Researcher: The surface this nanobody covers on the thiamine biosynthesis protein ThiS, from Desulfovibrionales, is a set of strands bearing hydrophobic side chains and arginines, bordered by loops.

The target sequence is MRIEVQCFATLASHTPQGGSMDVVEGTTIEKLIEMLNIDKNEVRLVFVNGKNQADWSFRIHPGDRIGIFPPVGGG

The starting binder is QVQLQESGGGLVQAGGSLRLSCAVSGSAGTIVLMDWYRQAPGKQRELVASLDDLGSAIYADSVKGRFTITRDNAKNTVYLQMNSLKPEDTAVYYCHALFLIDPDALRFRDYWGQGTQVTVSS

Predicted structure:
């Protein structure tokens, strides 16, 4: 399934080329962070479709728009 | 246009308390993160406390147990209660807010206050 991903500030270089990627059905936010080679301790906020999602066991759906922010303030 | 205005800084004796306030005026979308930073002379700006829109707070290790960040959503104001102050807490304290300005495009903008001086005498 195809999703849109943007990483911000110090995490920006982890953004997939073209701002999108394919993931298998049932992929969670926590698994996505791992797939992007991001240490989850470096993540402050995850947005799904414009909403802060605090439950990282949330299963991503086709076409979801994901934003990932570090603990340090934005830029 | 969005503006952040800090207040509540000043001179206090070691062991004392201060409460900083940061009032947010204007609108650019949803405030998703409100933070306090500080910068002492000759040092880099550092995060002190951070509060997201779901109520999750994080603190620098040097202030845990002494400082508390809170938010009054009705007043668009964030507070930093600073207890058991030490000379090492002397710095300019800056308010920072992260706005989600376009949730469909995941576009964000951050704003900074002008800073308020906190001086802790020994």
């Amino acid at each position: 399934m195809r999703i849109e991903v943007q990483c911000f500030a110090t995490l920006a270089s982890h953004t997939p080329q073209g701002g999108s990627m394919d993931v298998v059905e049932g992929t969670t936010i926590e698994k996505l962070i791992e797939m992007l080679n991001i240490d989850k301790n470096e993540v402050r906020l995850v947005f799904v479709n414009g909403k802060n999602q605090a439950d990282w066991s949330f299963r991503i759906h086709p076409g979801d728009r994901i934003g990932i922010f570090p603990p340090v303030g934005g830029g | 246009q969005v503006q952040l205005q800090e207040s509540g800084g000043g001179l206090v004796q070691a062991g004392g308390s201060l409460r900083l306030s940061c009032a947010v005026s204007g609108s650019a979308g949803t405030i998703v993160l409100m933070d306090w930073y500080r910068q002492a002379p000759g040092k880099q700006r550092e995060l002190v406390a951070s509060l997201d829109d779901l109520g999750s707070a994080i603190y620098a290790d040097s202030v845990k147990g002494r400082f508390t960040i809170t938010r009054d959503n009705a007043k668009n104001t964030v507070y930093l209660q600073m207890n058991s102050l030490k000379p090492e807490d002397t710095a300019v304290y800056y308010c920072h807010a992260l706005f989600l300005i376009d949730p469909d495009a995941l576009r964000f903008r951050d704003y900074w206050g002008q800073g308020t001086q906190v001086t802790v005498s020994s």

How do they meet?

Modeller: The structures and binding effects here are all inferred by computation, not observed. Numbering runs sequentially along each chain, without an antibody scheme. The binder's CDR2 makes polar contacts with target Arg44 and Asn52, while CDR1 rests on Arg44, Leu45 and Phe47. CDR3 covers the target's aromatic patch of Phe8, Phe47 and Phe69 and reaches Arg65.

Researcher: Is the D53L+L54S variant going to bind the target worse?

Modeller: Yes, it is predicted to be far worse. In the starting CDR2, Asp53 hydrogen-bonds to target Asn52 and Leu54 lies against it. The variant has no reliable pose. Losing both a polar partner and a nonpolar cover for that asparagine may be the cause, but the substitutions cannot be separated.

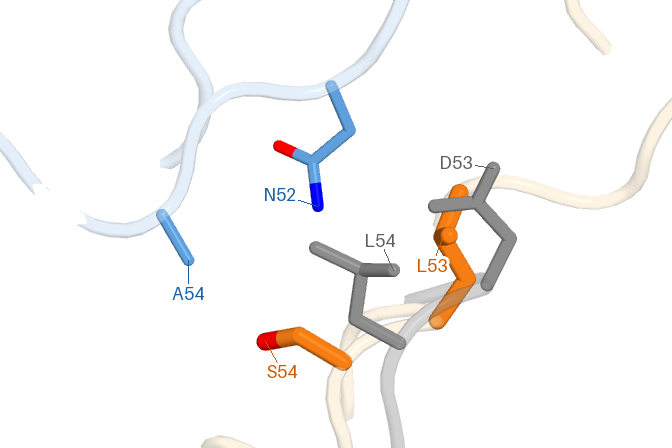
D53L+L54S is shown beside target Asn52 and Ala54, with old side chains gray, new ones orange and target residues blue. Throughout, dashed lines are the polar contacts of just the one model drawn; the text counts only contacts that most of the models share.

Researcher: What does A105I do to affinity for the target?

Modeller: It leaves predicted affinity about the same. Ala105 in CDR3 has no steady contact, and isoleucine only grazes target Gln6 and Arg65. Binder Leu54 and Pro103 gain some packing, without a clear benefit.

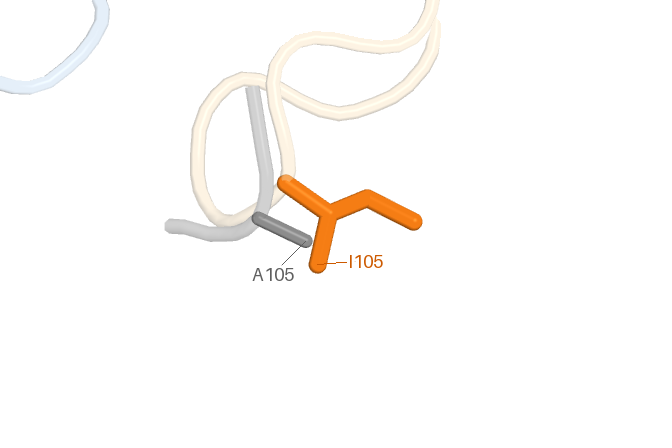
A105I is shown with no target residue near enough to draw.

Researcher: Does D53G+F108A make this a better or a worse binder?

Modeller: A far worse one, by prediction, with no dependable placement on the target. Glycine removes the side chain that bonds to target Asn52, and alanine removes the CDR3 ring covering the aromatic patch. Either loss could matter.

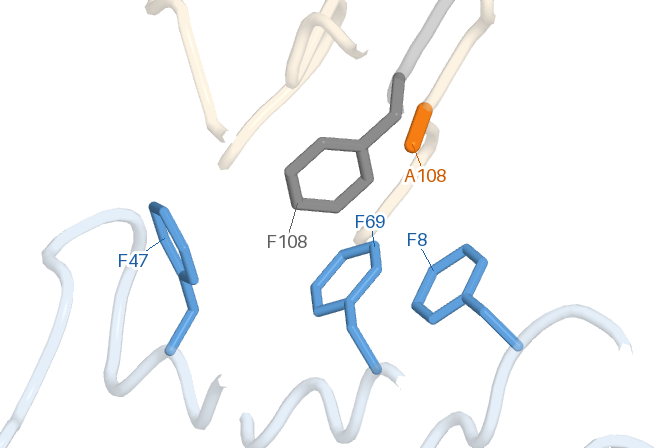
F108A is shown with target Phe8, Phe47 and Phe69.

Researcher: Is L33N+D110N an upgrade?

Modeller: No, more of a predicted sidegrade. Leu33 in CDR1 contacts target Arg44 and Leu45, whereas asparagine keeps only Leu45, and binder Asp52 loses its salt bridge to Arg44. In CDR3, position 110 goes from no steady contact to brushing target Val72.

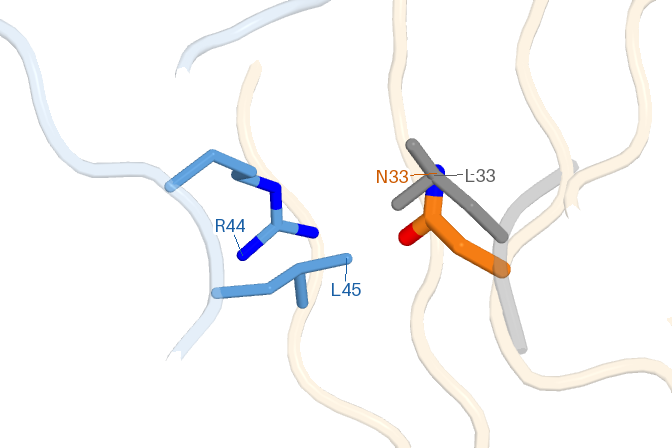
L33N is shown with target Arg44 and Leu45.

Researcher: Is L33F+L54W going to bind worse?

Modeller: Yes, far worse in the prediction, and no convincing pose emerges. The binder's leucines sit against target Arg44, Leu45 and Asn52. Bulky, rigid rings may not fit at one or both positions.

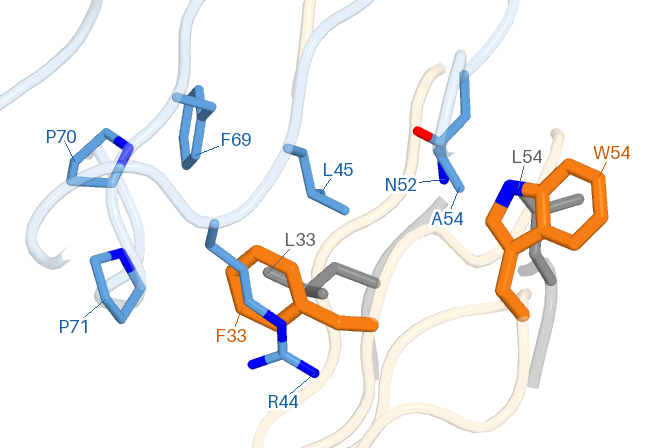
L33F+L54W is shown with target residues including Arg44, Leu45, Asn52 and Ala54.

Researcher: What does S50Y+L54S do to affinity?

Modeller: It sharply reduces predicted affinity, leaving the pose uncertain. Ser50 in CDR2 hydrogen-bonds to target Arg44, and tyrosine may crowd that arginine. However, binder Leu54 is also gone, which could account for the drop.

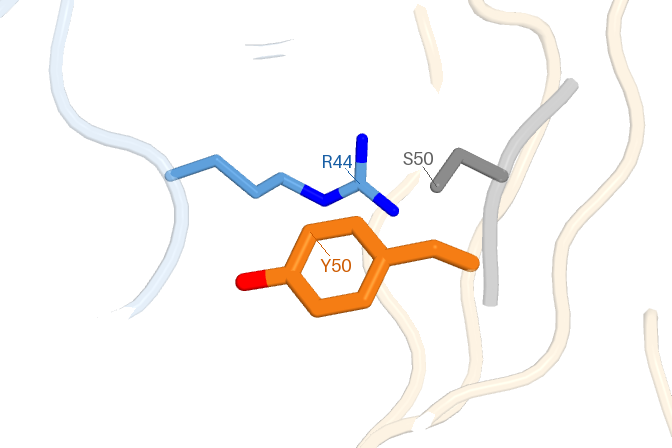
S50Y is shown beside target Arg44.

Researcher: Does L54P alone make a better or a worse binder?

Modeller: A far worse binder is predicted, without a trustworthy pose. Proline replaces the leucine lying against target Asn52 and restricts the backbone, so it may cost packing, distort CDR2, or both.

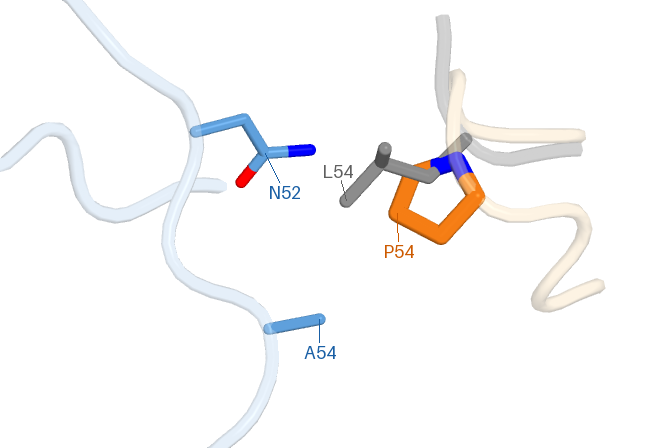
L54P is shown with target Asn52 and Ala54.

Researcher: Is S50G an upgrade?

Modeller: No, it is computed as a sidegrade. Glycine only skims target Arg44, which loses its hydrogen bonds with binder Ser50 and Ser56 and its salt bridge with Asp52. Binder Asp35 forms a salt bridge to it instead, perhaps balancing the losses. The starting design remains the baseline.

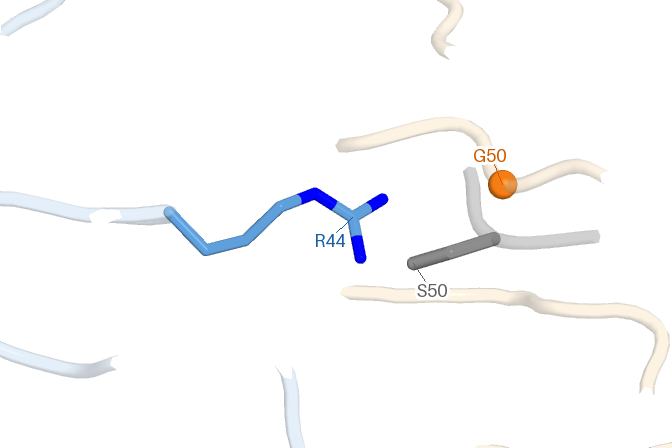
S50G is shown beside target Arg44.

Researcher: Is L54F+L106A going to bind worse?

Modeller: Yes, predicted binding is far worse, with no settled pose. A ring replaces the leucine beside target Asn52, while alanine shortens a CDR3 residue that lightly touches target Phe8, Phe47 and their neighbours. Crowding at the first site and a gap at the second are both plausible.

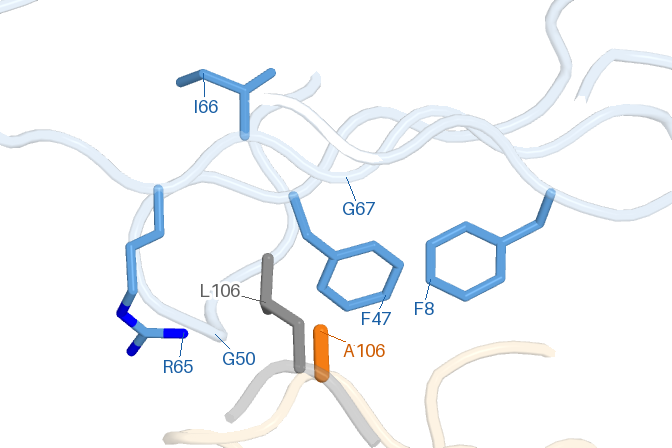
L106A is shown with target residues including Phe8, Phe47 and Arg65.

Researcher: What does F108L do to affinity?

Modeller: It raises predicted affinity, and this variant becomes the baseline. Binder Phe108 spans target Phe8, Phe47 and Phe69, whereas leucine keeps only Phe69. But binder Leu106 now settles onto Phe47 and Phe69, and Leu98 onto target Val72. The smaller hydrophobic side chain may let its neighbours fit more closely, outweighing the polar contacts that CDR2 loses with target Arg44.

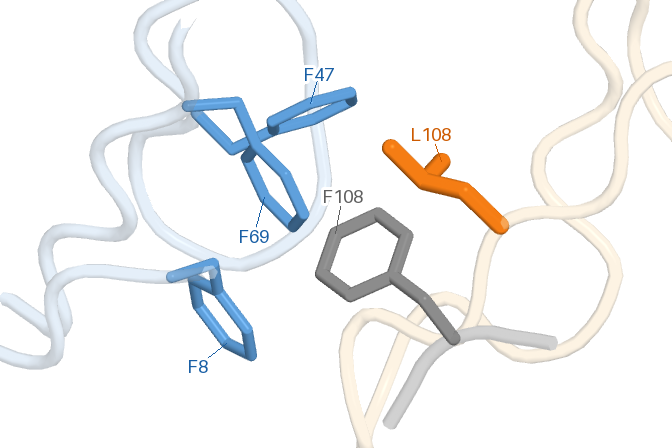
F108L is shown with target Phe8, Phe47 and Phe69.

Researcher: On that baseline, does S50L+D110F give a better or a worse binder?

Modeller: A far worse one is expected, and it cannot be placed reliably. Leucine cannot supply serine's side-chain hydrogen bond to target Arg44 and puts nonpolar bulk by a charge. Phenylalanine replaces an aspartate that just grazes target Gly73, and its share is unknown.

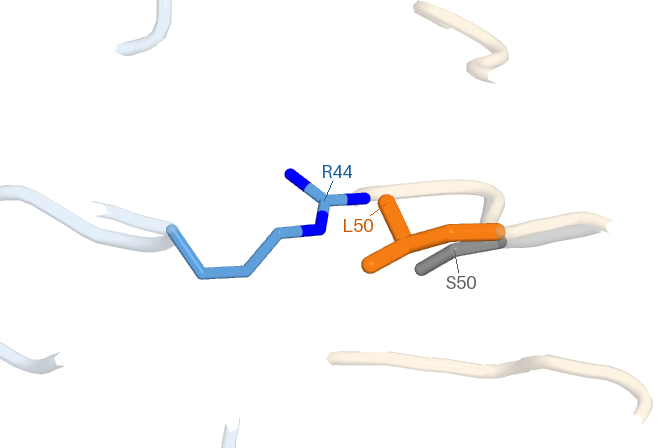
S50L is shown beside target Arg44, with the variant laid onto the earlier design's pose.

Researcher: Is A105F+L106F an upgrade?

Modeller: No, a large predicted downgrade. Binder position 105 trades a light touch on target Phe8 for one on Arg65. Binder Phe106 keeps leucine's contacts with the aromatic patch and adds target Arg65, Ile66 and Gly67. That broader contact does not explain the decline.

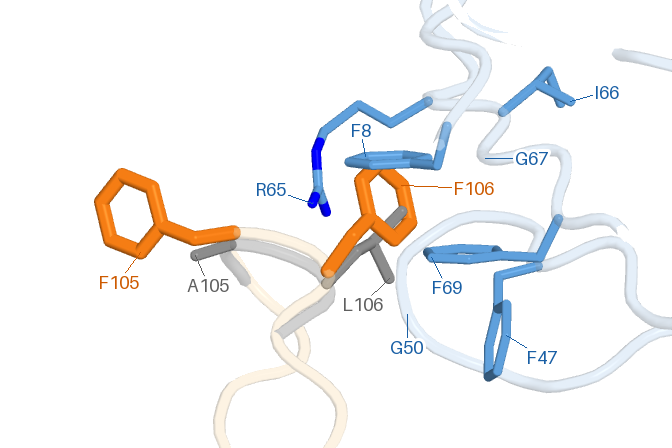
A105F+L106F is shown with target residues including Phe8, Phe47, Arg65 and Phe69.

Researcher: Is S50Q+P103G going to bind worse?

Modeller: Yes, far worse as modelled. Glutamine still hydrogen-bonds to target Arg44, and binder Asp52 and Ser56 regain their bonds to it. Yet binder Leu33 loses its packing on Arg44, His96 leaves target Gly73, and Leu98 shifts from target Val72 to Phe69. Binder Pro103 has only glancing contacts, but glycine there may loosen CDR3. The cause remains unclear.

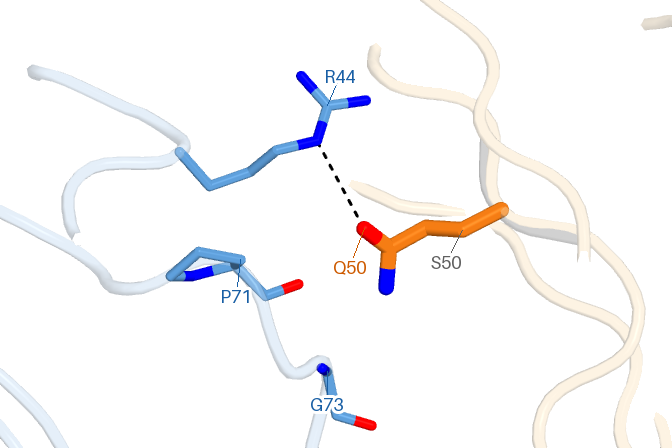
S50Q is shown with target Arg44, Pro71 and Gly73, with the old binder laid onto the new pose.

Researcher: What does D110S do to affinity?

Modeller: It leaves computed affinity essentially alone and is not kept. Binder Asp110 only brushes target Gly73, and serine has no steady contact, so the charge seems dispensable.

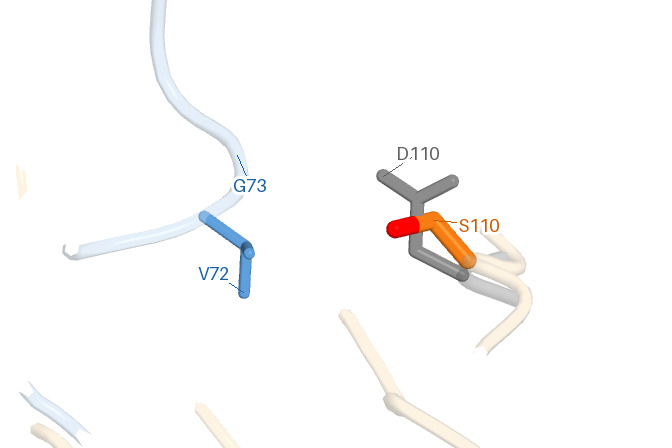
D110S is shown with target Val72 and Gly73.

Researcher: Does L100Q+A105G make a better or a worse binder?

Modeller: A far worse one, as predicted. Gln100 in CDR3 keeps leucine's contact with target Phe47 and adds a hydrogen bond to the backbone of target Gly50, while binder position 105 still touches only lightly. However, binder Leu106 loses its packing on Phe47 and Phe69, and His96 on target Gly73. The new bond apparently cannot repay that loss.

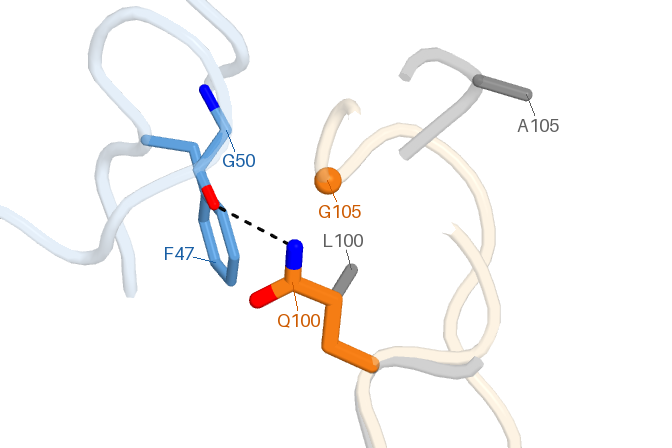
L100Q+A105G is shown with target Phe47 and Gly50.

Researcher: Is S50G+L54M an upgrade?

Modeller: Yes, a predicted upgrade, and both join F108L in the baseline. Glycine gives up serine's hydrogen bond to target Arg44, and binder Asp35 again forms a salt bridge there, perhaps because space opens. Leu54 contacts target Asn52 and Ala54, while the flexible methionine keeps Ala54. S50G alone is neutral on the starting design, so the gain could come from methionine, the pairing or the changed background.

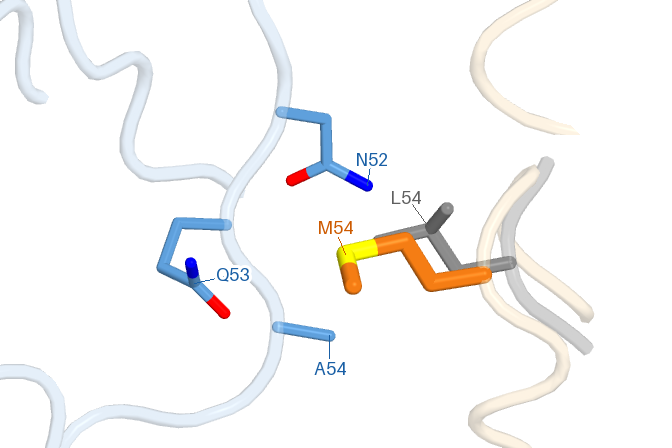
L54M is shown with target Asn52, Gln53 and Ala54.

Researcher: Is G50E+M54L going to bind worse?

Modeller: Yes, it is predicted to be far worse. Glutamate presses against target Arg44 and forms a salt bridge where glycine hardly touches, while the restored leucine contacts target Asn52 instead of Ala54. These contacts look reasonable and do not explain the drop. Extra bulk or another negative charge near binder Asp35 and Asp52 might be costly.

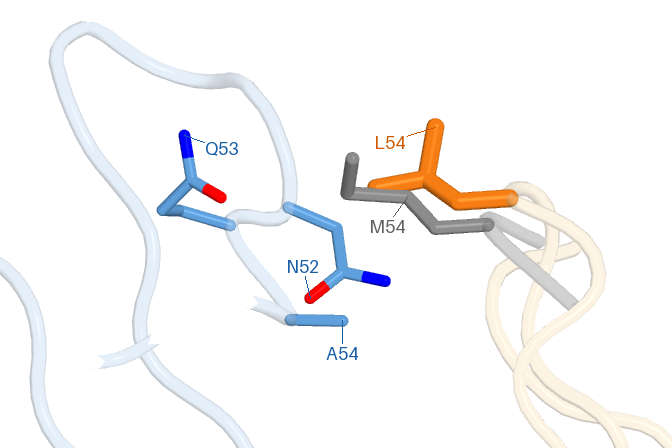
M54L is shown with target Asn52, Gln53 and Ala54.

Researcher: What does A28V+L51A do to affinity?

Modeller: It raises predicted affinity, and both substitutions are kept. Position 28 in CDR1 has no steady contact before or after, and position 51 in CDR2 only grazes target Arg44 either way. Binder Leu108 gains packing on target Phe47, suggesting an indirect adjustment of the loops that neither substitution can claim alone.

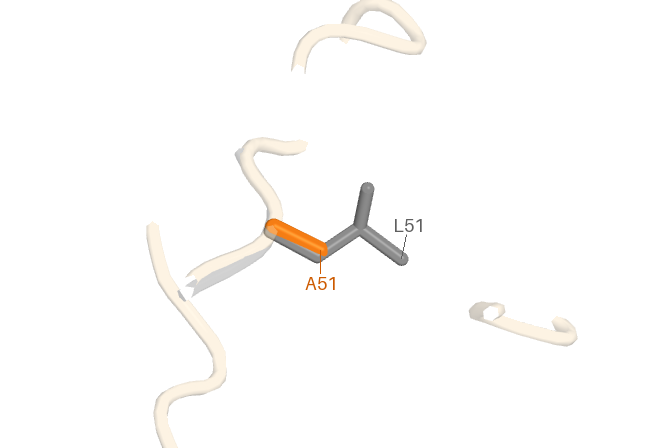
L51A is shown with no target residue near enough to draw.

Researcher: Which design is best overall?

Modeller: The one carrying A28V+S50G+L51A+L54M+F108L. It is predicted to bind far better than the start, and its interface is modelled with confidence.

Its sequence is QVQLQESGGGLVQAGGSLRLSCAVSGSVGTIVLMDWYRQAPGKQRELVAGADDMGSAIYADSVKGRFTITRDNAKNTVYLQMNSLKPEDTAVYYCHALFLIDPDALRLRDYWGQGTQVTVSS

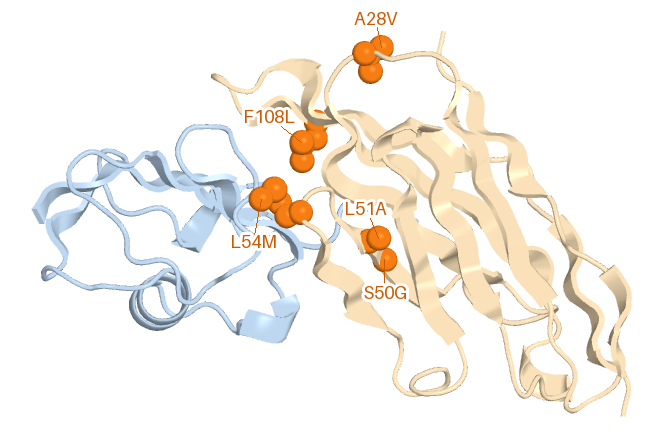
The whole final complex is shown with the target pale blue, the binder pale orange and side chains that differ from the start as orange spheres.

Researcher: What does this target want from a binder?

Modeller: The predictions favor aliphatic side chains over the target's Phe8, Phe47 and Phe69, supplied by binder Val32, Leu100, Leu106 and Leu108. Leucine over phenylalanine at 108 is the one gain traced to a single substitution. Alongside, binder Leu98, Tyr37 and Trp112 cover the target's tail from Val72 to Gly74.

At target Arg44, they favor a salt bridge from binder Asp35, packing from Leu33 and Ile58, and a very small residue at 50. At target Asn52, they favor hydrogen bonds from binder Asp52 and Asp53, plus leucine or methionine at 54; Met54 lies against that asparagine in the final design.

They disfavor proline at binder position 54. With less certainty, because the substitutions come in pairs, they also disfavor serine or aromatics at 54, anything larger than serine at 50, replacing Asp53, glutamine at 100, alanine at 106 or 108, and phenylalanine at 106. An added hydrogen bond, salt bridge or broader contact is not enough by itself to improve predicted binding.